User: My target is a DUF5615 domain-containing protein from the Bacteroidota/Chlorobiota group, and my binder is a nanobody, numbered sequentially. How does it sit?

Target: MKIVADESVDYEIVTSLRKNDYIVLAIDELMKSADDERVLNFALQENSMLITEDKDFGELVYRLKKAHLGIVLIRLSGLDSKSKSEIVIKSFKENFEIMKNSFSVISPNLTRIKK

Starting nanobody: QVQLVESGGGPVEAGGSLRLSCAASGRTSSNVILAWFRQAPGKEREFLSVLYWSVDYTSIADSVKGRFTMSRDPAKITVYLQMNGLKPEDTAVYYCAAGNKYNFDGRGDEDSYADWGQGTQVTVSS

Predicted structure:
Amino acid sequence: MKIVADESVDYEIVTSLRKNDYIVLAIDELMKSADDERVLNFALQENSMLITEDKDFGELVYRLKKAHLGIVLIRLSGLDSKSKSEIVIKSFKENFEIMKNSFSVISPNLTRIKK
Amino acid sequence: QVQLVESGGGPVEAGGSLRLSCAASGRTSSNVILAWFRQAPGKEREFLSVLYWSVDYTSIADSVKGRFTMSRDPAKITVYLQMNGLKPEDTAVYYCAAGNKYNFDGRGDEDSYADWGQGTQVTVSS
Repeated sequence: MKIVADESVDYEIVTSLRKNDYIVLAIDELMKSADDERVLNFALQENSMLITEDKDFGELVYRLKKAHLGIVLIRLSGLDSKSKSEIVIKSFKENFEIMKNSFSVISPNLTRIKK
Repeated sequence: QVQLVESGGGPVEAGGSLRLSCAASGRTSSNVILAWFRQAPGKEREFLSVLYWSVDYTSIADSVKGRFTMSRDPAKITVYLQMNGLKPEDTAVYYCAAGNKYNFDGRGDEDSYADWGQGTQVTVSS
């Protein structure tokens, strides 16, 4: 399963995931200024889970029960890019299979996963 | 403007293979997005595959996945469509189309592609 990163995701996170053998499709590299609906549809179309740092986007998808193959909301604001990347990589290595088809929130001290 | 020239079409027997080429010239850049569409007589144009040049990523329609493969020549702005296991229902005019990442609404959105080739006919006999 591939990962789509929307434009809100710190590029250091994208780079770190790629170094750890994850296939990451970064929206900034593929289509500029894509709206949330296009990003979500692209993730479905490319058989991918979606990662975002945009709280409103992630929660709207969950609340409206939009179709997805996994949503990961990264809530690490206030941390530097290196720290964010380390936390995200650790969470992905531990939780990738459970994150599929789930709504997940990565915080500094834990990852919350909800079906 | 991007000029697109398709080639490689023609008659082929069912079960056979064909490789289409599309050469892009003019105002091209690494931000180009190149796609293959086809249109059978009396039918709407159908998305087949797209290549995002800047990252060398390809996406292919489910209807042809496993039979069709899109690739590029990294030395020039040229893409290919390798078509294997051809069937009579693959008979169509095949078009190359060009868009760019700054004005792109999705792989199957024809309005995202500003420039189109003239098409090349593929005819699959039973």

Model: From CDR2, Y52 rests on the target's L30, V55 on its E29, and Y57 on its K2, L25 and E46. Y57 and S59 both hydrogen-bond to that glutamate. From CDR3, K101 and Y102 lie against the target's K32, while D105 and R107 form salt bridges with its R38 and E46, respectively. All structures here, and all verdicts on binding, come from computation rather than measurement.

User: Each step mutates the template, the best nanobody so far. What does S59→N do?

Model: It underperforms badly in silico. Serine hydrogen-bonds to the target's E46, whereas the asparagine variant has no reliable pose. The longer amide may not fit that bond's geometry.

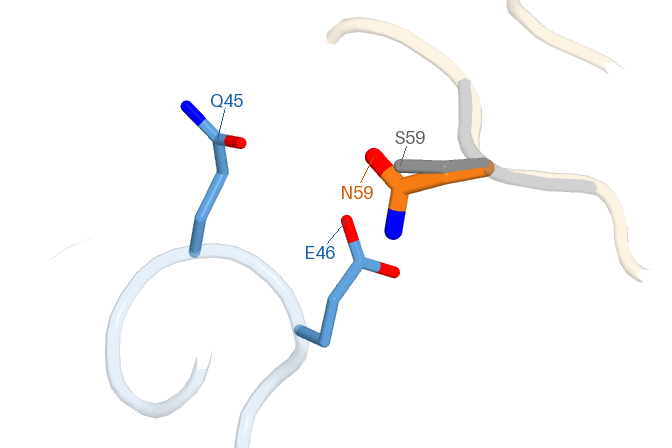
S59→N overlaid on the template's pose near Q45 and E46, with the old side chain gray, the new orange and target residues blue. Dashes in these pictures mark polar contacts in a single prediction; a bond that most other predictions lack is treated as absent in the text.

User: And Y52→D/K101→W?

Model: The pair is predicted to diminish binding sharply. It replaces the ring on the target's L30 and the lysine against its K32, and no dependable pose remains. This step cannot separate the two effects.

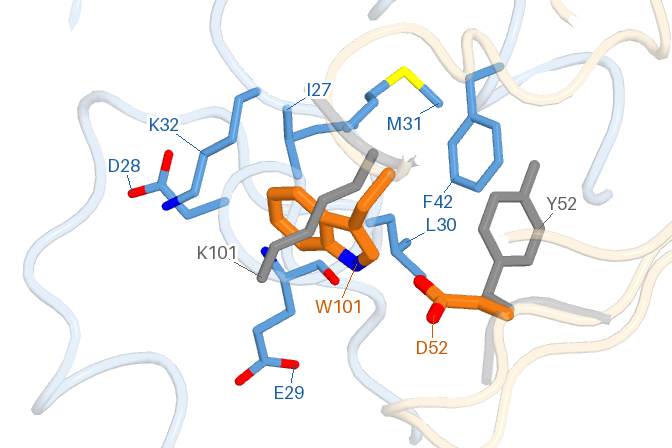
Y52→D/K101→W overlaid on the template's pose near the target's L30 and K32.

User: What about Y52→D alone?

Model: It also falls far short in silico, with no convincing placement. A small, charged carboxylate is probably a poor substitute for a ring against the target's hydrophobic L30.

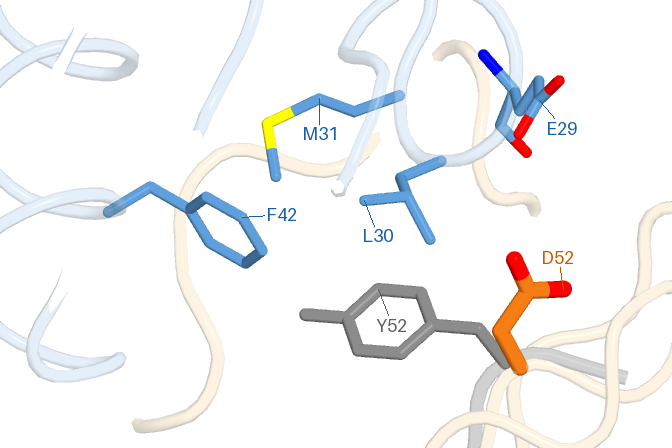
Y52→D overlaid on the template's pose near the target's L30 and F42.

User: How about Y52→I/K101→Y?

Model: Predicted binding drops steeply, and the pose becomes uncertain. Isoleucine is hydrophobic but may lack tyrosine's reach toward the target's L30, though the mutation at 101 could equally be responsible.

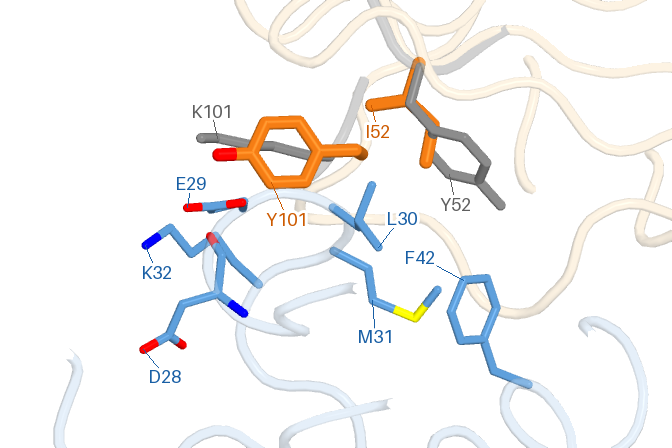
Y52→I/K101→Y overlaid on the template's pose near the target's L30 and K32.

User: What happens with Y102→E/F104→E?

Model: This variant underperforms heavily in silico and cannot be placed with confidence. Originally, Y102 leans on the target's K32 and F104's backbone bonds to its R38. Glutamates might complement those positive residues, but apparently cannot make up for losing both rings.

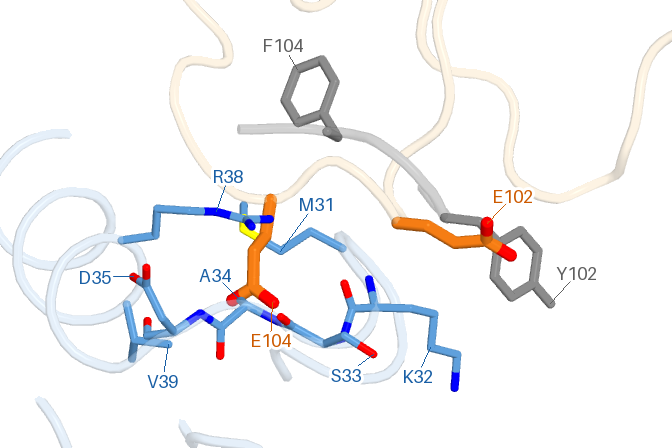
Y102→E/F104→E overlaid on the template's pose near the target's K32 and R38.

User: And D56→G/D105→R?

Model: It outperforms the template in silico, so both mutations carry forward. The contacts don't explain why: position 56 has no stable contact before or after, and 105 trades a salt bridge with the target's R38 for a like charge beside it. Glycine may relax CDR2, but neither mutation is isolated.

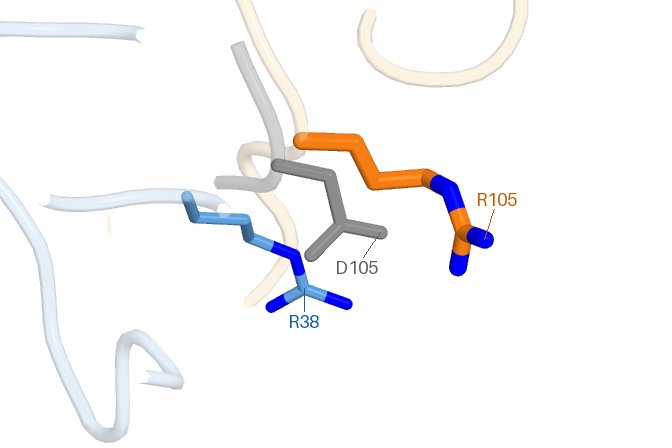
D105→R beside the target's R38.

User: What does K101→I do on this template?

Model: It is predicted to diminish binding greatly. The lysine lies on the target's L30 and K32 and pairs with K32 backbone to backbone. Isoleucine removes a nearby like charge, yet no trustworthy pose emerges, and the contacts offer no clear reason.

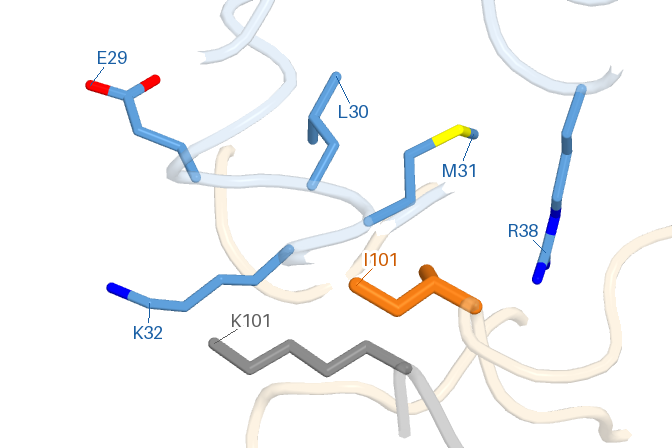
K101→I near the target's L30 and K32.

User: How does Y57→W fare?

Model: It underperforms by a wide margin in silico, without a settled pose. Tyrosine covers the target's L25 and hydrogen-bonds to its E46. Tryptophan is bulkier and has no hydroxyl, so it probably cannot do both.

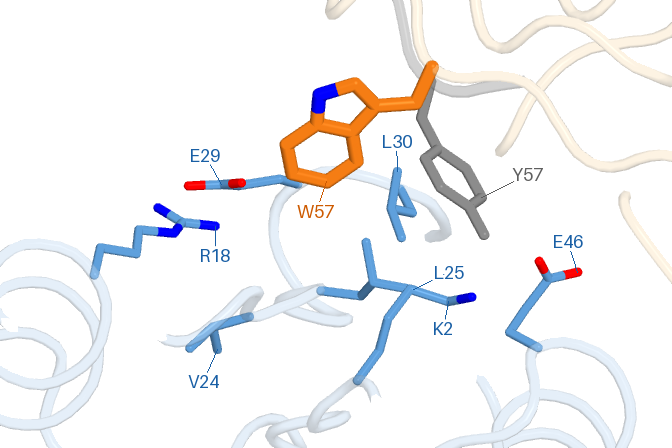
Y57→W overlaid on the template's pose near the target's L25 and E46.

User: And V55→S/K101→I?

Model: Together they are predicted to diminish binding severely, leaving the placement unclear. Serine offers less surface than valine to the target's E29, but K101→I alone already causes a large predicted loss on this template, so serine's share is unknown.

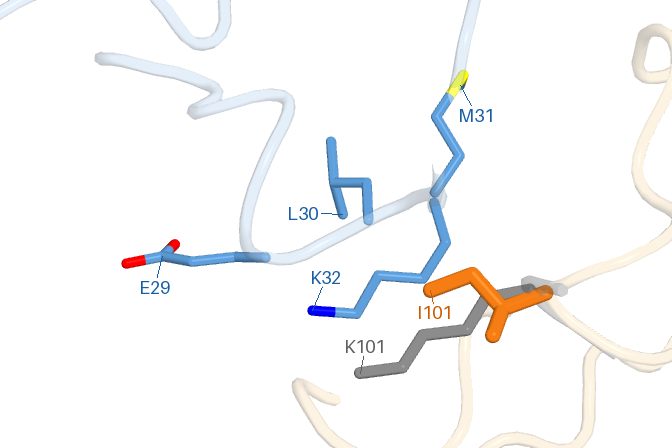
K101→I overlaid on the template's pose near the target's E29, L30 and K32.

User: What about K101→H/R107→S?

Model: In silico it trails far behind, with no credible pose. Serine cannot reproduce R107's salt bridge to the target's E46 and is much shorter for reaching its Q45. That is a plausible cause, but histidine also replaces the lysine lying on the target's L30 and K32.

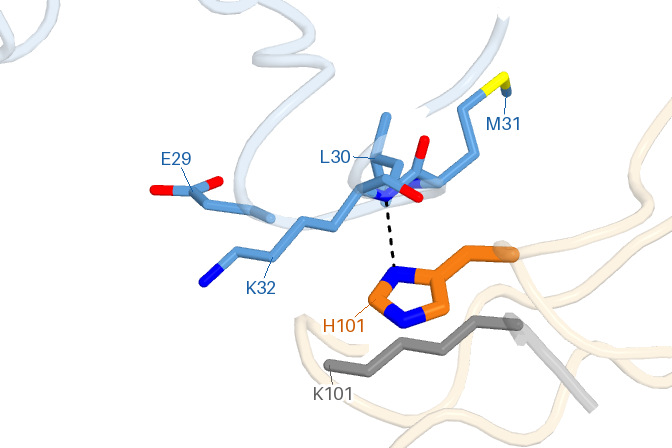
K101→H near the target's L30 and K32.

User: How about I33→V/F104→Y?

Model: The pair underperforms in silico. In CDR1, shortening I33 loses a faint touch on the target's L30. Position 104 goes from grazing the target's R38 to bonding with it through the backbone and resting on its M31. Those added contacts leave the predicted decline unexplained.

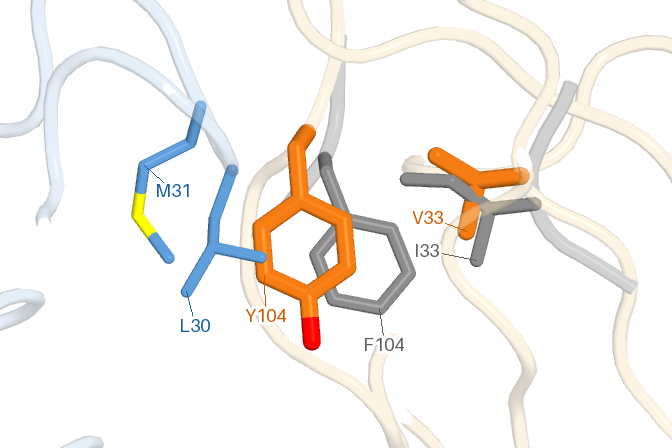
I33→V/F104→Y near the target's L30 and M31.

User: What does Y52→W do?

Model: It is predicted to boost binding and joins the template. Tryptophan keeps the contact with the target's L30, reaches its F42 and adds a hydrogen bond to L30's backbone. A larger ring with an NH donor seems to suit this patch, consistent with the poor showing of the aspartate and isoleucine variants. Meanwhile, the nanobody's K101 leaves the target's K32 and bonds to the backbone of its E29.

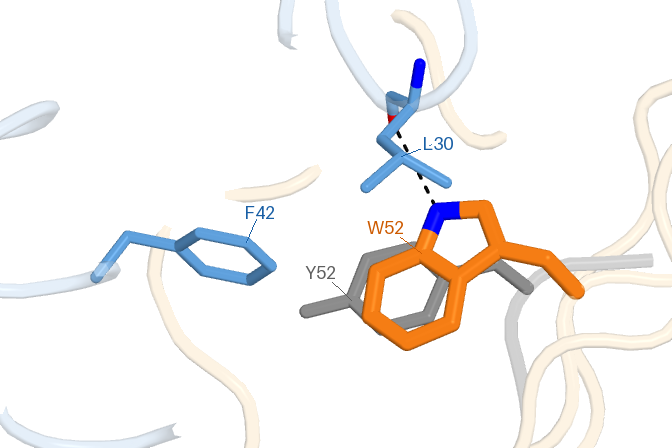
Y52→W against the target's L30 and F42.

User: And Y57→I?

Model: Here the variant underperforms drastically in silico. Isoleucine still touches the target's L25 but loses its K2 and E46, including the hydrogen bond. Together with the tryptophan result, this suggests that tyrosine's shape and hydroxyl matter here.

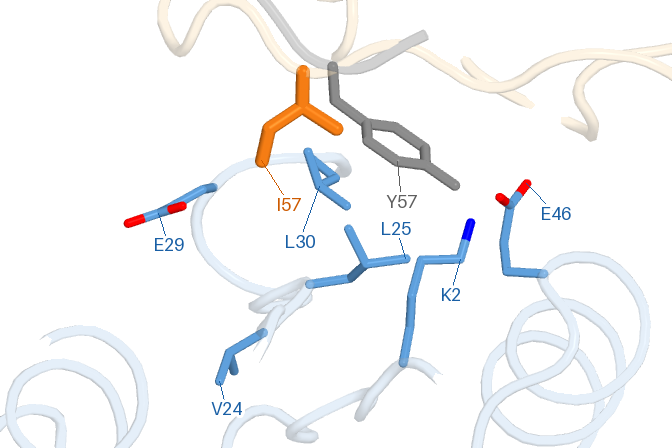
Y57→I near the target's K2, L25 and E46.

User: What happens with N31→D/R105→I?

Model: This pair outperforms the template in silico, and both mutations stay. Position 31 in CDR1 makes no lasting contact either way. Arginine at 105 only brushes the target's R38, whereas isoleucine nestles against it, plausibly using its hydrocarbon stem without charge repulsion. The nanobody's K101 also returns from the target's E29 to K32. Neither mutation can take sole credit.

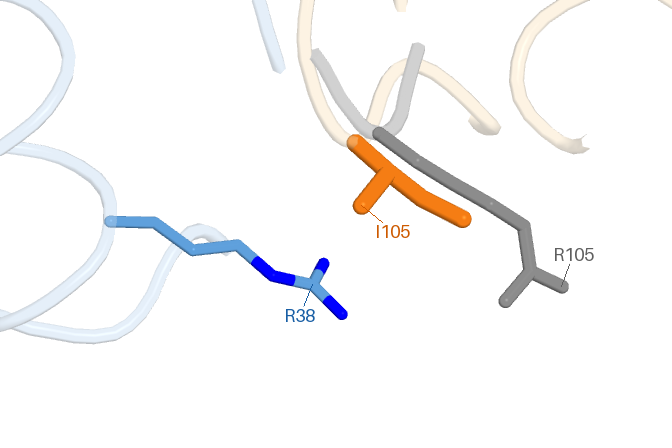
R105→I against the target's R38.

User: And K101→I on the current template?

Model: Now it is predicted to boost binding, and it is kept. Isoleucine preserves the contacts with the target's L30 and K32, including the backbone hydrogen bond, while removing a positive charge beside K32. Its large predicted loss earlier came before Y52→W and N31→D/R105→I. Perhaps those steady the interface enough for the charge relief to count.

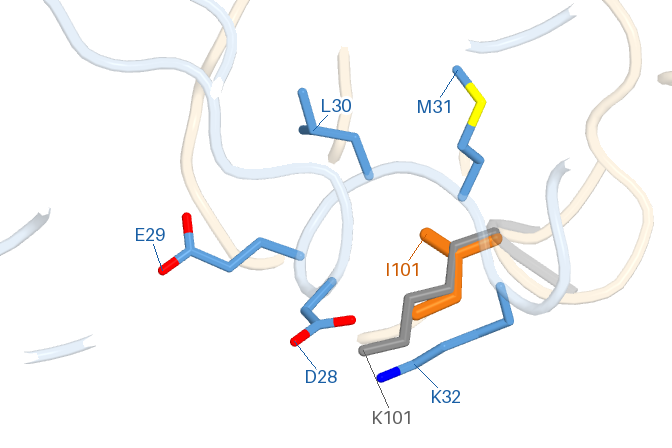
K101→I against the target's L30 and K32.

User: Which design comes out best overall?

Model: The one carrying N31→D/Y52→W/D56→G/K101→I/D105→I. It far outperforms the starting nanobody in silico, with a confidently predicted interface.

Final nanobody: QVQLVESGGGPVEAGGSLRLSCAASGRTSSDVILAWFRQAPGKEREFLSVLWWSVGYTSIADSVKGRFTMSRDPAKITVYLQMNGLKPEDTAVYYCAAGNIYNFIGRGDEDSYADWGQGTQVTVSS

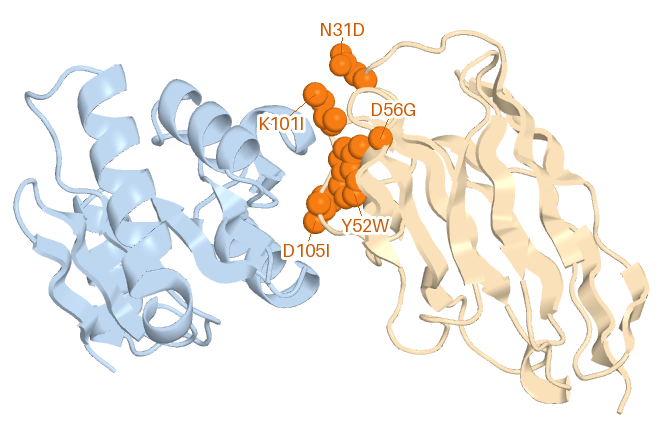
The final complex, with the target pale blue, the nanobody pale orange and side chains that differ from the start as orange spheres.

User: So what does this target want from a binder?

Model: The predictions favor hydrophobic cover for the target's L30, M31 and F42, supplied by a large aromatic donor at the nanobody's position 52 and by F104, with V55 resting on the target's E29. Around the target's E46, they favor keeping the nanobody's polar partners: tyrosine at 57, a small hydroxyl at 59 and arginine at 107, although R107 is never changed alone.

Against the target's K32 and R38, the favored design uses uncharged side chains: I101, Y102 and I105. Isoleucine at 101 helps only in the later template, so it should travel with the other retained mutations.

The predictions argue against aspartate at 52, tryptophan or isoleucine at 57, asparagine at 59, and replacing both rings at 102 and 104 with acids.